# Designing a minibinder against a Runella nucleotidyltransferase

Target, a nucleotidyltransferase from Runella: MTFDQNGHLFPYEVIETTLEIFEDVFVKSFPTSSTRSVIFTEYLTYLNRLQQIIGNEFYQWIDGSFTTQKLNPRDIDIVTFIDASLFDANEPLLRDWNKQSLIDAYFVRVFPKEHKQRVFYESDYLRWLHLFGRSREKKSKGIIHLQIL

Starting binder: QIPQEIIEKLRNVLKKLMRIKSNQEAEISLEELKDLLDDLKELREDFKEFAKDGNPQYRIILEIVEDVIEDLEELIKKKIKEEQ

Computed backbone of the complex, before any changes:
Amino acid sequence: MTFDQNGHLFPYEVIETTLEIFEDVFVKSFPTSSTRSVIFTEYLTYLNRLQQIIGNEFYQWIDGSFTTQKLNPRDIDIVTFIDASLFDANEPLLRDWNKQSLIDAYFVRVFPKEHKQRVFYESDYLRWLHLFGRSREKKSKGIIHLQIL
Amino acid sequence: QIPQEIIEKLRNVLKKLMRIKSNQEAEISLEELKDLLDDLKELREDFKEFAKDGNPQYRIILEIVEDVIEDLEELIKKKIKEEQ
Repeated sequence: MTFDQNGHLFPYEVIETTLEIFEDVFVKSFPTSSTRSVIFTEYLTYLNRLQQIIGNEFYQWIDGSFTTQKLNPRDIDIVTFIDASLFDANEPLLRDWNKQSLIDAYFVRVFPKEHKQRVFYESDYLRWLHLFGRSREKKSKGIIHLQIL
Repeated sequence: QIPQEIIEKLRNVLKKLMRIKSNQEAEISLEELKDLLDDLKELREDFKEFAKDGNPQYRIILEIVEDVIEDLEELIKKKIKEEQ
């Protein structure tokens, strides 16, 4: 993966990656950044707590200025895709995510393909694909898909 | 209650458009782009029919379809200029 002339992630698609590659590309490659290391440390803390609540059966999309060439982003935008029944069973514990942290976190409930509520997952998927795939100026951006073990 | 096949068509069109935009090379023909636009316009009519139920999720999807149609129309105009 690379950055285009606007500093946006390229190719313009959902890019599957690992946590190790993500750290290399967006943290270690910015040694003079004053914000990226702190945000990533907070992200790891957030991720560890999430895993304690729901295990490892989820994946994340990551976007925002953190996934651009901006030297000092202010936060990281995360969408967690999680089985709907697992989310519903743990919802009170999962509500600890607000904008007062460096993490701007959202959830998408994933319903099975034949489930009558599948349309909510499909709609949320399209919404986040569209929102994360474009800047406010309607320029294309790639989207990080982070697979959690 | 929208059929899953129609939602899957829209998702596939969106992903194809994203791949086309990533490859700024002229691998896709103008005819293929126009066919894709026709597919999107047909999907728009399908979602308009389901949006009569008043479910806000269908309205959100229609806004996405309108944005994507605009993007594709701009890409087609750009492609025409490059082939002239």

All structures and binding outcomes here were computed, and none was tested by experiment.

## Helix 1, from position 14 to position 22

With L14Y in helix 1, the binder was predicted to bind better than the starting design. Leucine had rested on target L129. Tyrosine kept that contact, reached target L126 and H130, and hydrogen-bonded to H130. A large ring with a polar tip seemed to suit leucines bordered by a histidine. This candidate became the running best.

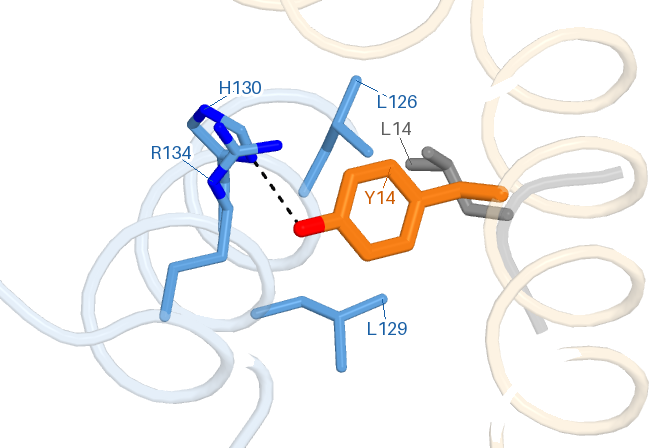
L14Y beside target L126, L129, H130 and R134, with the old side chain gray, the new one orange and target residues blue. Here and below, any dashes link polar atoms that lie close in one sampled model; the text goes by what most predictions agree on, which may be fewer bonds.

Carrying S22A, the binder was expected to bind less readily than the running best. Serine, further along helix 1, had lain against target F10 and P11 and hydrogen-bonded to the backbone of target Y12. Alanine touched only Y12. Losing the hydroxyl probably loosened the hold on this loop, and serine stayed.

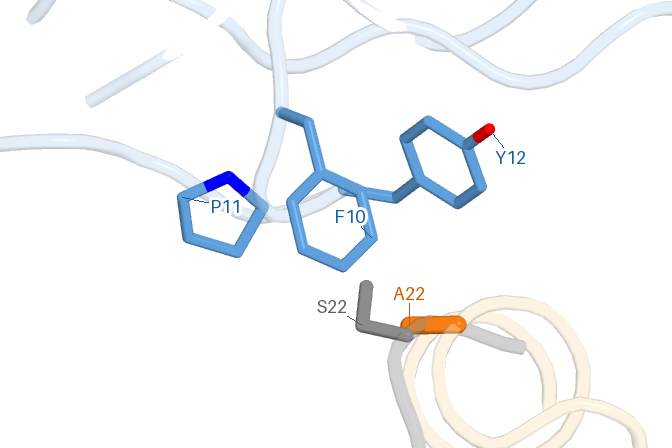
S22A beside target F10, P11 and Y12.

## Along helices 1 and 3

The Q4N+D67L pair reduced predicted affinity and was dropped. In helix 1, asparagine met target R118 as glutamine had. In helix 3, D67 had packed against target H130 and hydrogen-bonded to it, whereas leucine only grazed target H130 and K138. The missing polar partner for the histidine was a plausible cause, but neither substitution was tested alone.

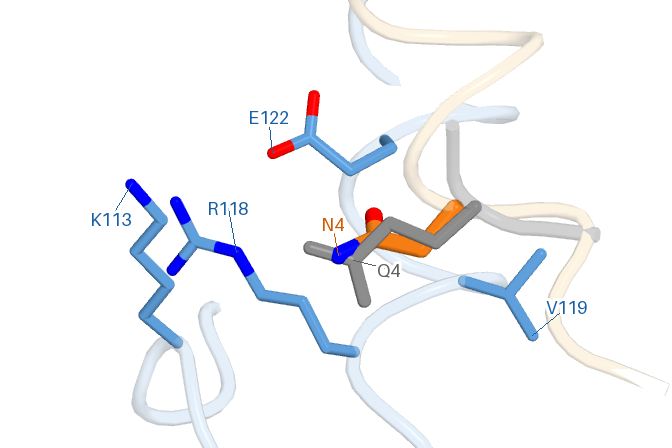
Q4N with target K113, R118, V119 and E122.

The modelled affinity of the Y14F variant came out behind the running best. Phenylalanine still covered target L126 and L129 but lost both the packing and the hydrogen bond with H130. Binder K15 also let go of target Y125. Since the rings differ only by a hydroxyl, that group probably contributed to tyrosine's advantage, and Y14 was retained.

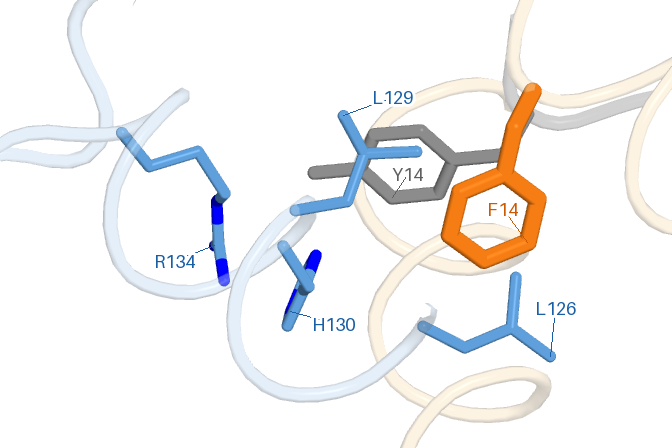
Y14F with target L126, L129, H130 and R134.

The predicted outcome of S22H for engagement of the target was a large loss. Histidine lay against target Y12 and S140, giving up serine's contacts with F10, P11 and the Y12 backbone. Other contacts shifted too: binder M18 left target Y12 and bonded through its backbone to S140, while binder I60 left target R127. The ring was probably too bulky for serine's niche, and it was rejected.

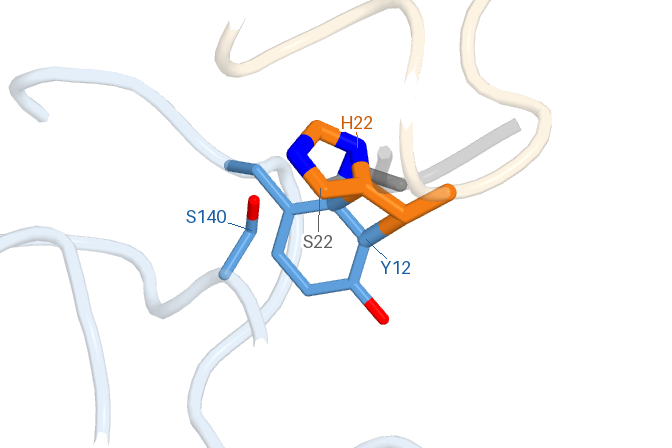
S22H near target Y12 and S140, with the old binder laid onto the new pose.

With I64N in helix 3, predicted binding was far poorer. Isoleucine had sat against target L126, R127 and H130. The variant could not be placed reliably on the target, so its contacts were unknown. A polar amide may have been costly in this largely nonpolar spot, and isoleucine remained.

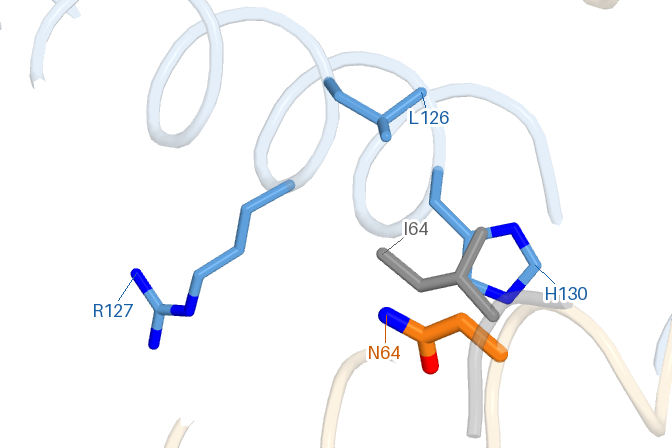
I64N near target L126, R127 and H130, with the variant laid onto the earlier design's pose.

Given I61L, also in helix 3, the binder was predicted to engage the target more readily. Isoleucine had only brushed target L126, while leucine settled against both S123 and L126, although binder Y14 lost its own contact with L126. Leucine branches farther from the backbone, which may have let it fit the target helix more closely. The running best now carried L14Y+I61L.

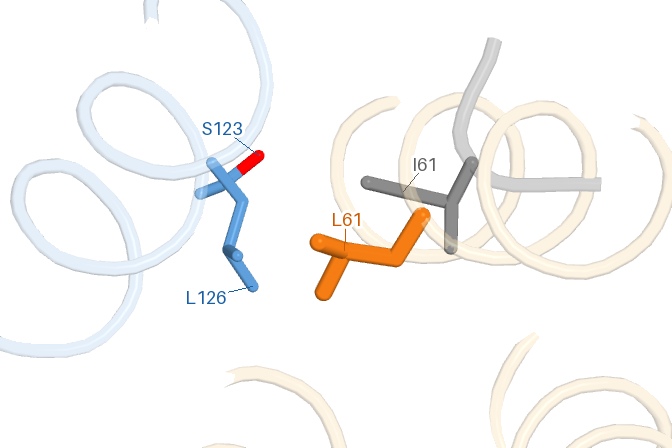
I61L against target S123 and L126.

## Facing the target's loop at F10 to E13

The S22T substitution was neutral for predicted affinity. Like serine, threonine touched target F10 and P11 and hydrogen-bonded to the Y12 backbone. Together with the alanine and histidine candidates, this suggested that the position needed a small side chain bearing a hydroxyl. The extra methyl brought no evident benefit, so serine stayed.

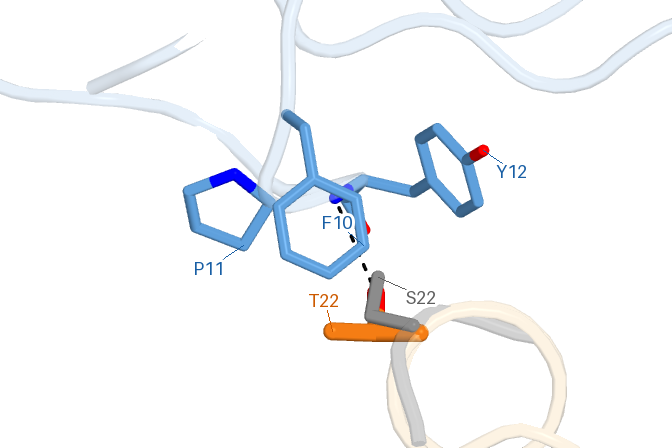
S22T beside target F10, P11 and Y12.

The computed affinity of K21G+E70Q fell far behind the running best. In helix 1, K21 had leaned on target Y12, whereas glycine scarcely reached target Y12 and S140. In helix 3, E70 had grazed target K138, and glutamine found no lasting partner. Binder M18 also lost target Y12, and binder K15 lost target Y125. Glycine may have removed packing and weakened the helix, but the lost negative charge could also have mattered. Neither substitution was kept.

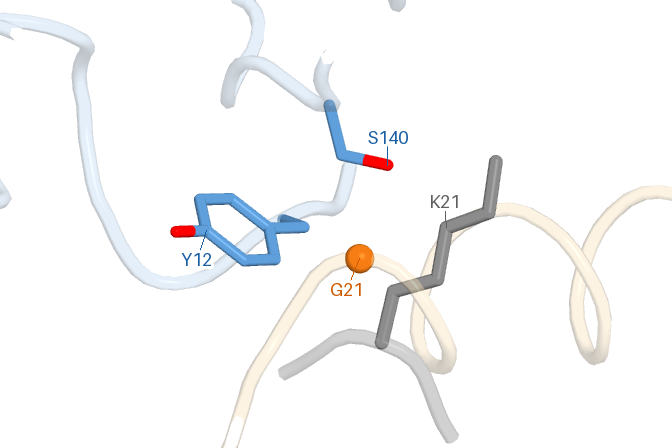
K21G near target Y12 and S140.

For M18F in helix 1, the modelled outcome was a loss. Methionine had fitted against target Y12, E13 and L129. Phenylalanine kept these and added target G133, but binder K15 came away from target Y125. The rigid ring may have fitted less well than a flexible chain, though the contacts gave no clear explanation. M18 stayed.

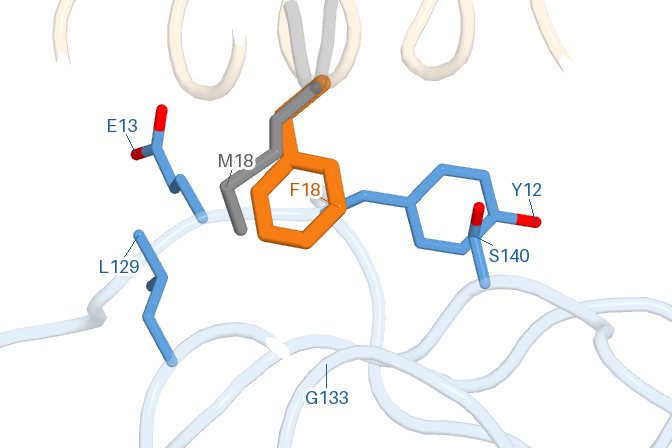
M18F among target Y12, E13, L129, G133 and S140.

## The first half of helix 1 and the N-terminus

With R11Y, binding was predicted to be comparable. Arginine had lain along target Y125 and L126, and tyrosine extended this to L129. Meanwhile, binder K15 lost target Y125, binder M18 lost target Y12, and binder K21 drew near the similarly charged target R134. Gains and losses may have cancelled, and R11 was retained.

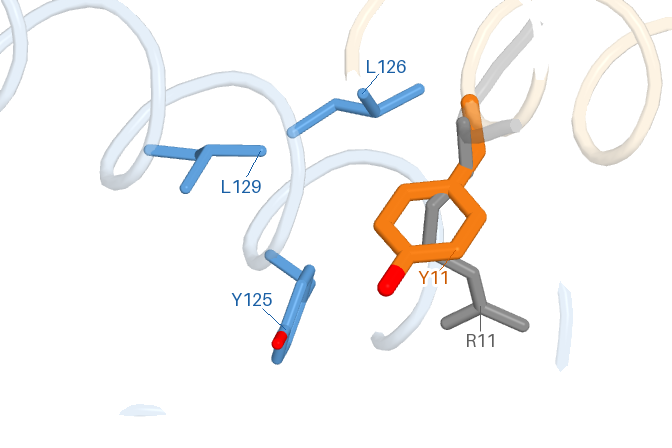
R11Y with target Y125, L126 and L129.

Bearing Q1N in its N-terminal loop, the binder was expected to bind as before. Glutamine had hydrogen-bonded to the backbone of target K116, which the shorter asparagine only skimmed. A bond from a chain end, often mobile and exposed to water, apparently counted for little. The running best was unchanged.

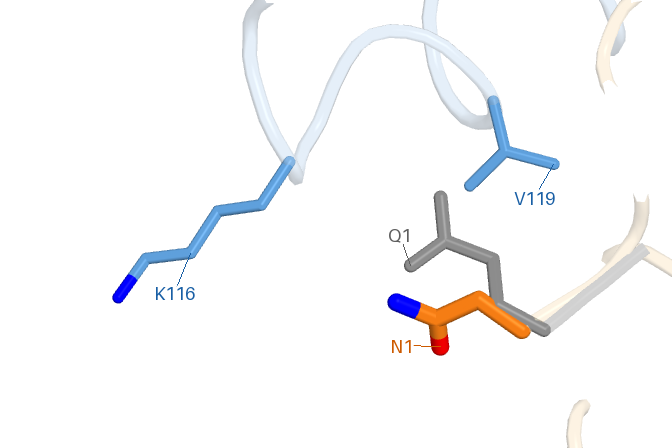
Q1N near target K116 and V119.

The Q4L+E8R pair in helix 1 enhanced predicted affinity. Q4 had hydrogen-bonded to target E122, whereas leucine nestled against target R118, V119 and E122. Binder E8 had sat near the equally negative E122. Arginine packed on that glutamate and formed a salt bridge with it, despite approaching the positive target R118. Broader packing and relief of the acidic repulsion were both plausible contributors, and their effects could not be separated. Both joined L14Y+I61L in the running best.

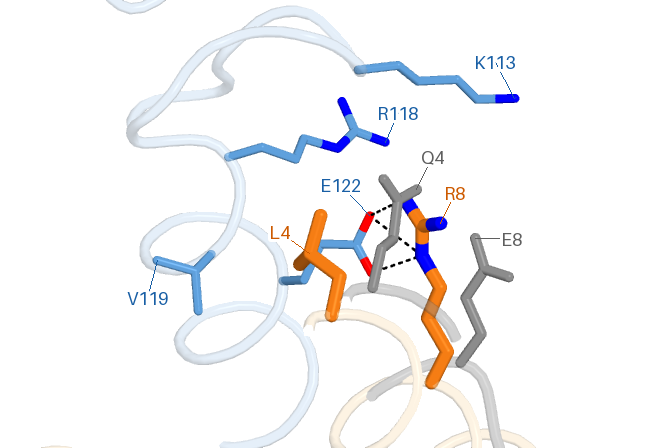
Q4L+E8R with target K113, R118, V119 and E122.

## Mid-helix 1 and helix 2

The predicted affinity of K15L+K48R came out even with the running best. K15 had hydrogen-bonded to target Y125 and rested on Y125 and L129, while leucine only just reached L129. Binder position 48, in helix 2, had no persistent target contact with either side chain. The hold of K15 on Y125 therefore looked dispensable, which made it a weak explanation for the earlier losses. The pair was not adopted.

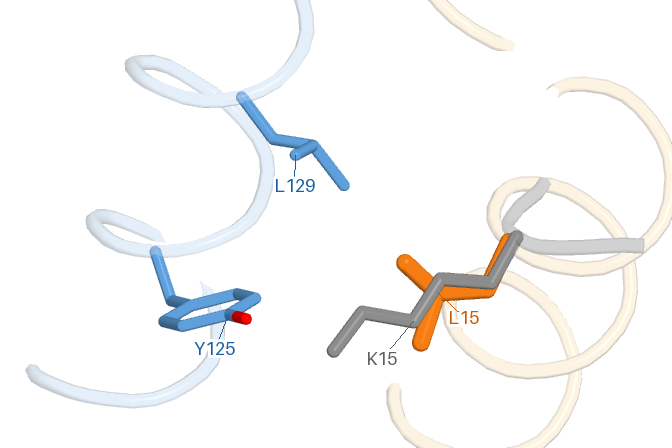
K15L near target Y125 and L129.

For K48R alone, the computed outcome was no change. Neither lysine nor arginine stayed in touch with the target, and the positive charge was preserved. This made it unlikely that K48R had masked a cost of K15L. Lysine remained.

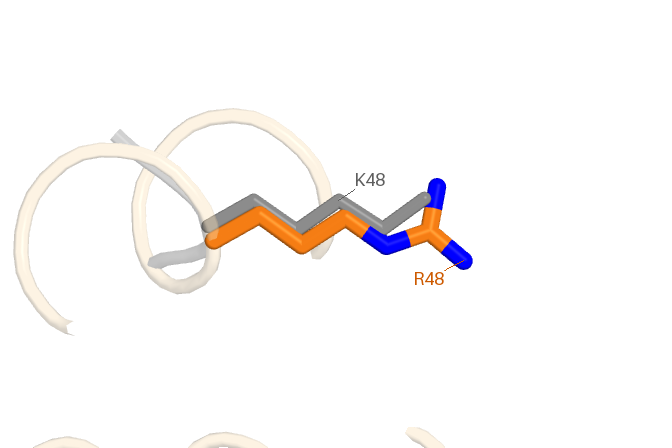
K48R, with no target residue close enough to be drawn.

## Positions 22 and 64

With S22T+I64V, binding was likely to be comparable. Threonine again reproduced serine's contacts with target F10, P11 and the Y12 backbone. Valine touched target H130, as isoleucine did in this running best. Binder D67 gained a salt bridge to target R134, and binder K15 lost its packing on target Y125. Position 64 seemed to tolerate a smaller side chain that stayed hydrophobic. Neither substitution was carried forward.

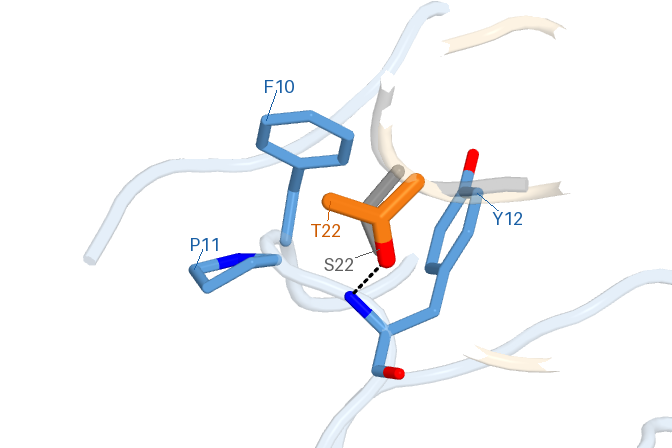
S22T, from the S22T+I64V candidate, with target F10, P11 and Y12.

With S22T alone on this background, the binder was again predicted to bind as before. The packing on target F10 and P11 and the bond to the Y12 backbone persisted, although binder K21 slipped off Y12. This suggested that I64V had also been close to neutral. Serine was kept.

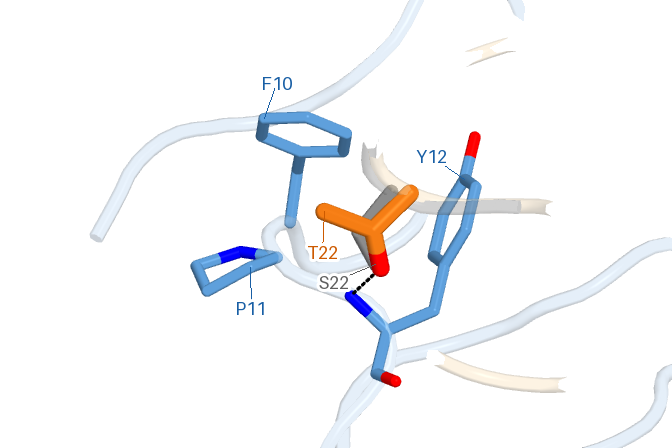
S22T on its own, with target F10, P11 and Y12.

## What this target wants from a binder

The overall best design carried Q4L+E8R+L14Y+I61L. It was predicted to bind far better than the starting design, with a confidently modelled interface.

Final binder: QIPLEIIRKLRNVYKKLMRIKSNQEAEISLEELKDLLDDLKELREDFKEFAKDGNPQYRILLEIVEDVIEDLEELIKKKIKEEQ

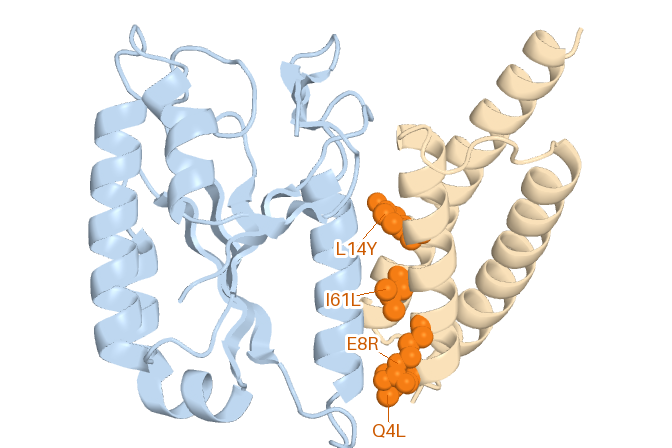
The whole final complex, with the target pale blue, the binder pale orange and side chains that differ from the start shown as orange spheres.

The predictions favored binder helices 1 and 3 lying along the target helix from R118 to H130. At the center, they favored tyrosine at binder position 14, covering target L126 and L129 and hydrogen-bonding to H130. In helix 3, they preferred leucine at 61, near target S123, and isoleucine or valine at 64, against H130. Binder D67 and D71 supplied acidic partners for target H130 and R134, though neither was tested alone.

At one end, the models favored binder L4 and R8 as a pair, with nonpolar bulk against target R118 and V119 and positive charge facing E122. At the other, they favored flexible methionine at 18 and serine or threonine at 22, bonded to the backbone of target Y12. Binder positions 1, 11, 15 and 48 tolerated the substitutions tried.

The predictions argued against removing the hydroxyl at 14 or 22, placing a ring at 18 or 22, and putting a polar amide at 64. They also disfavored Q4N+D67L and especially K21G+E70Q, in each case as a pair.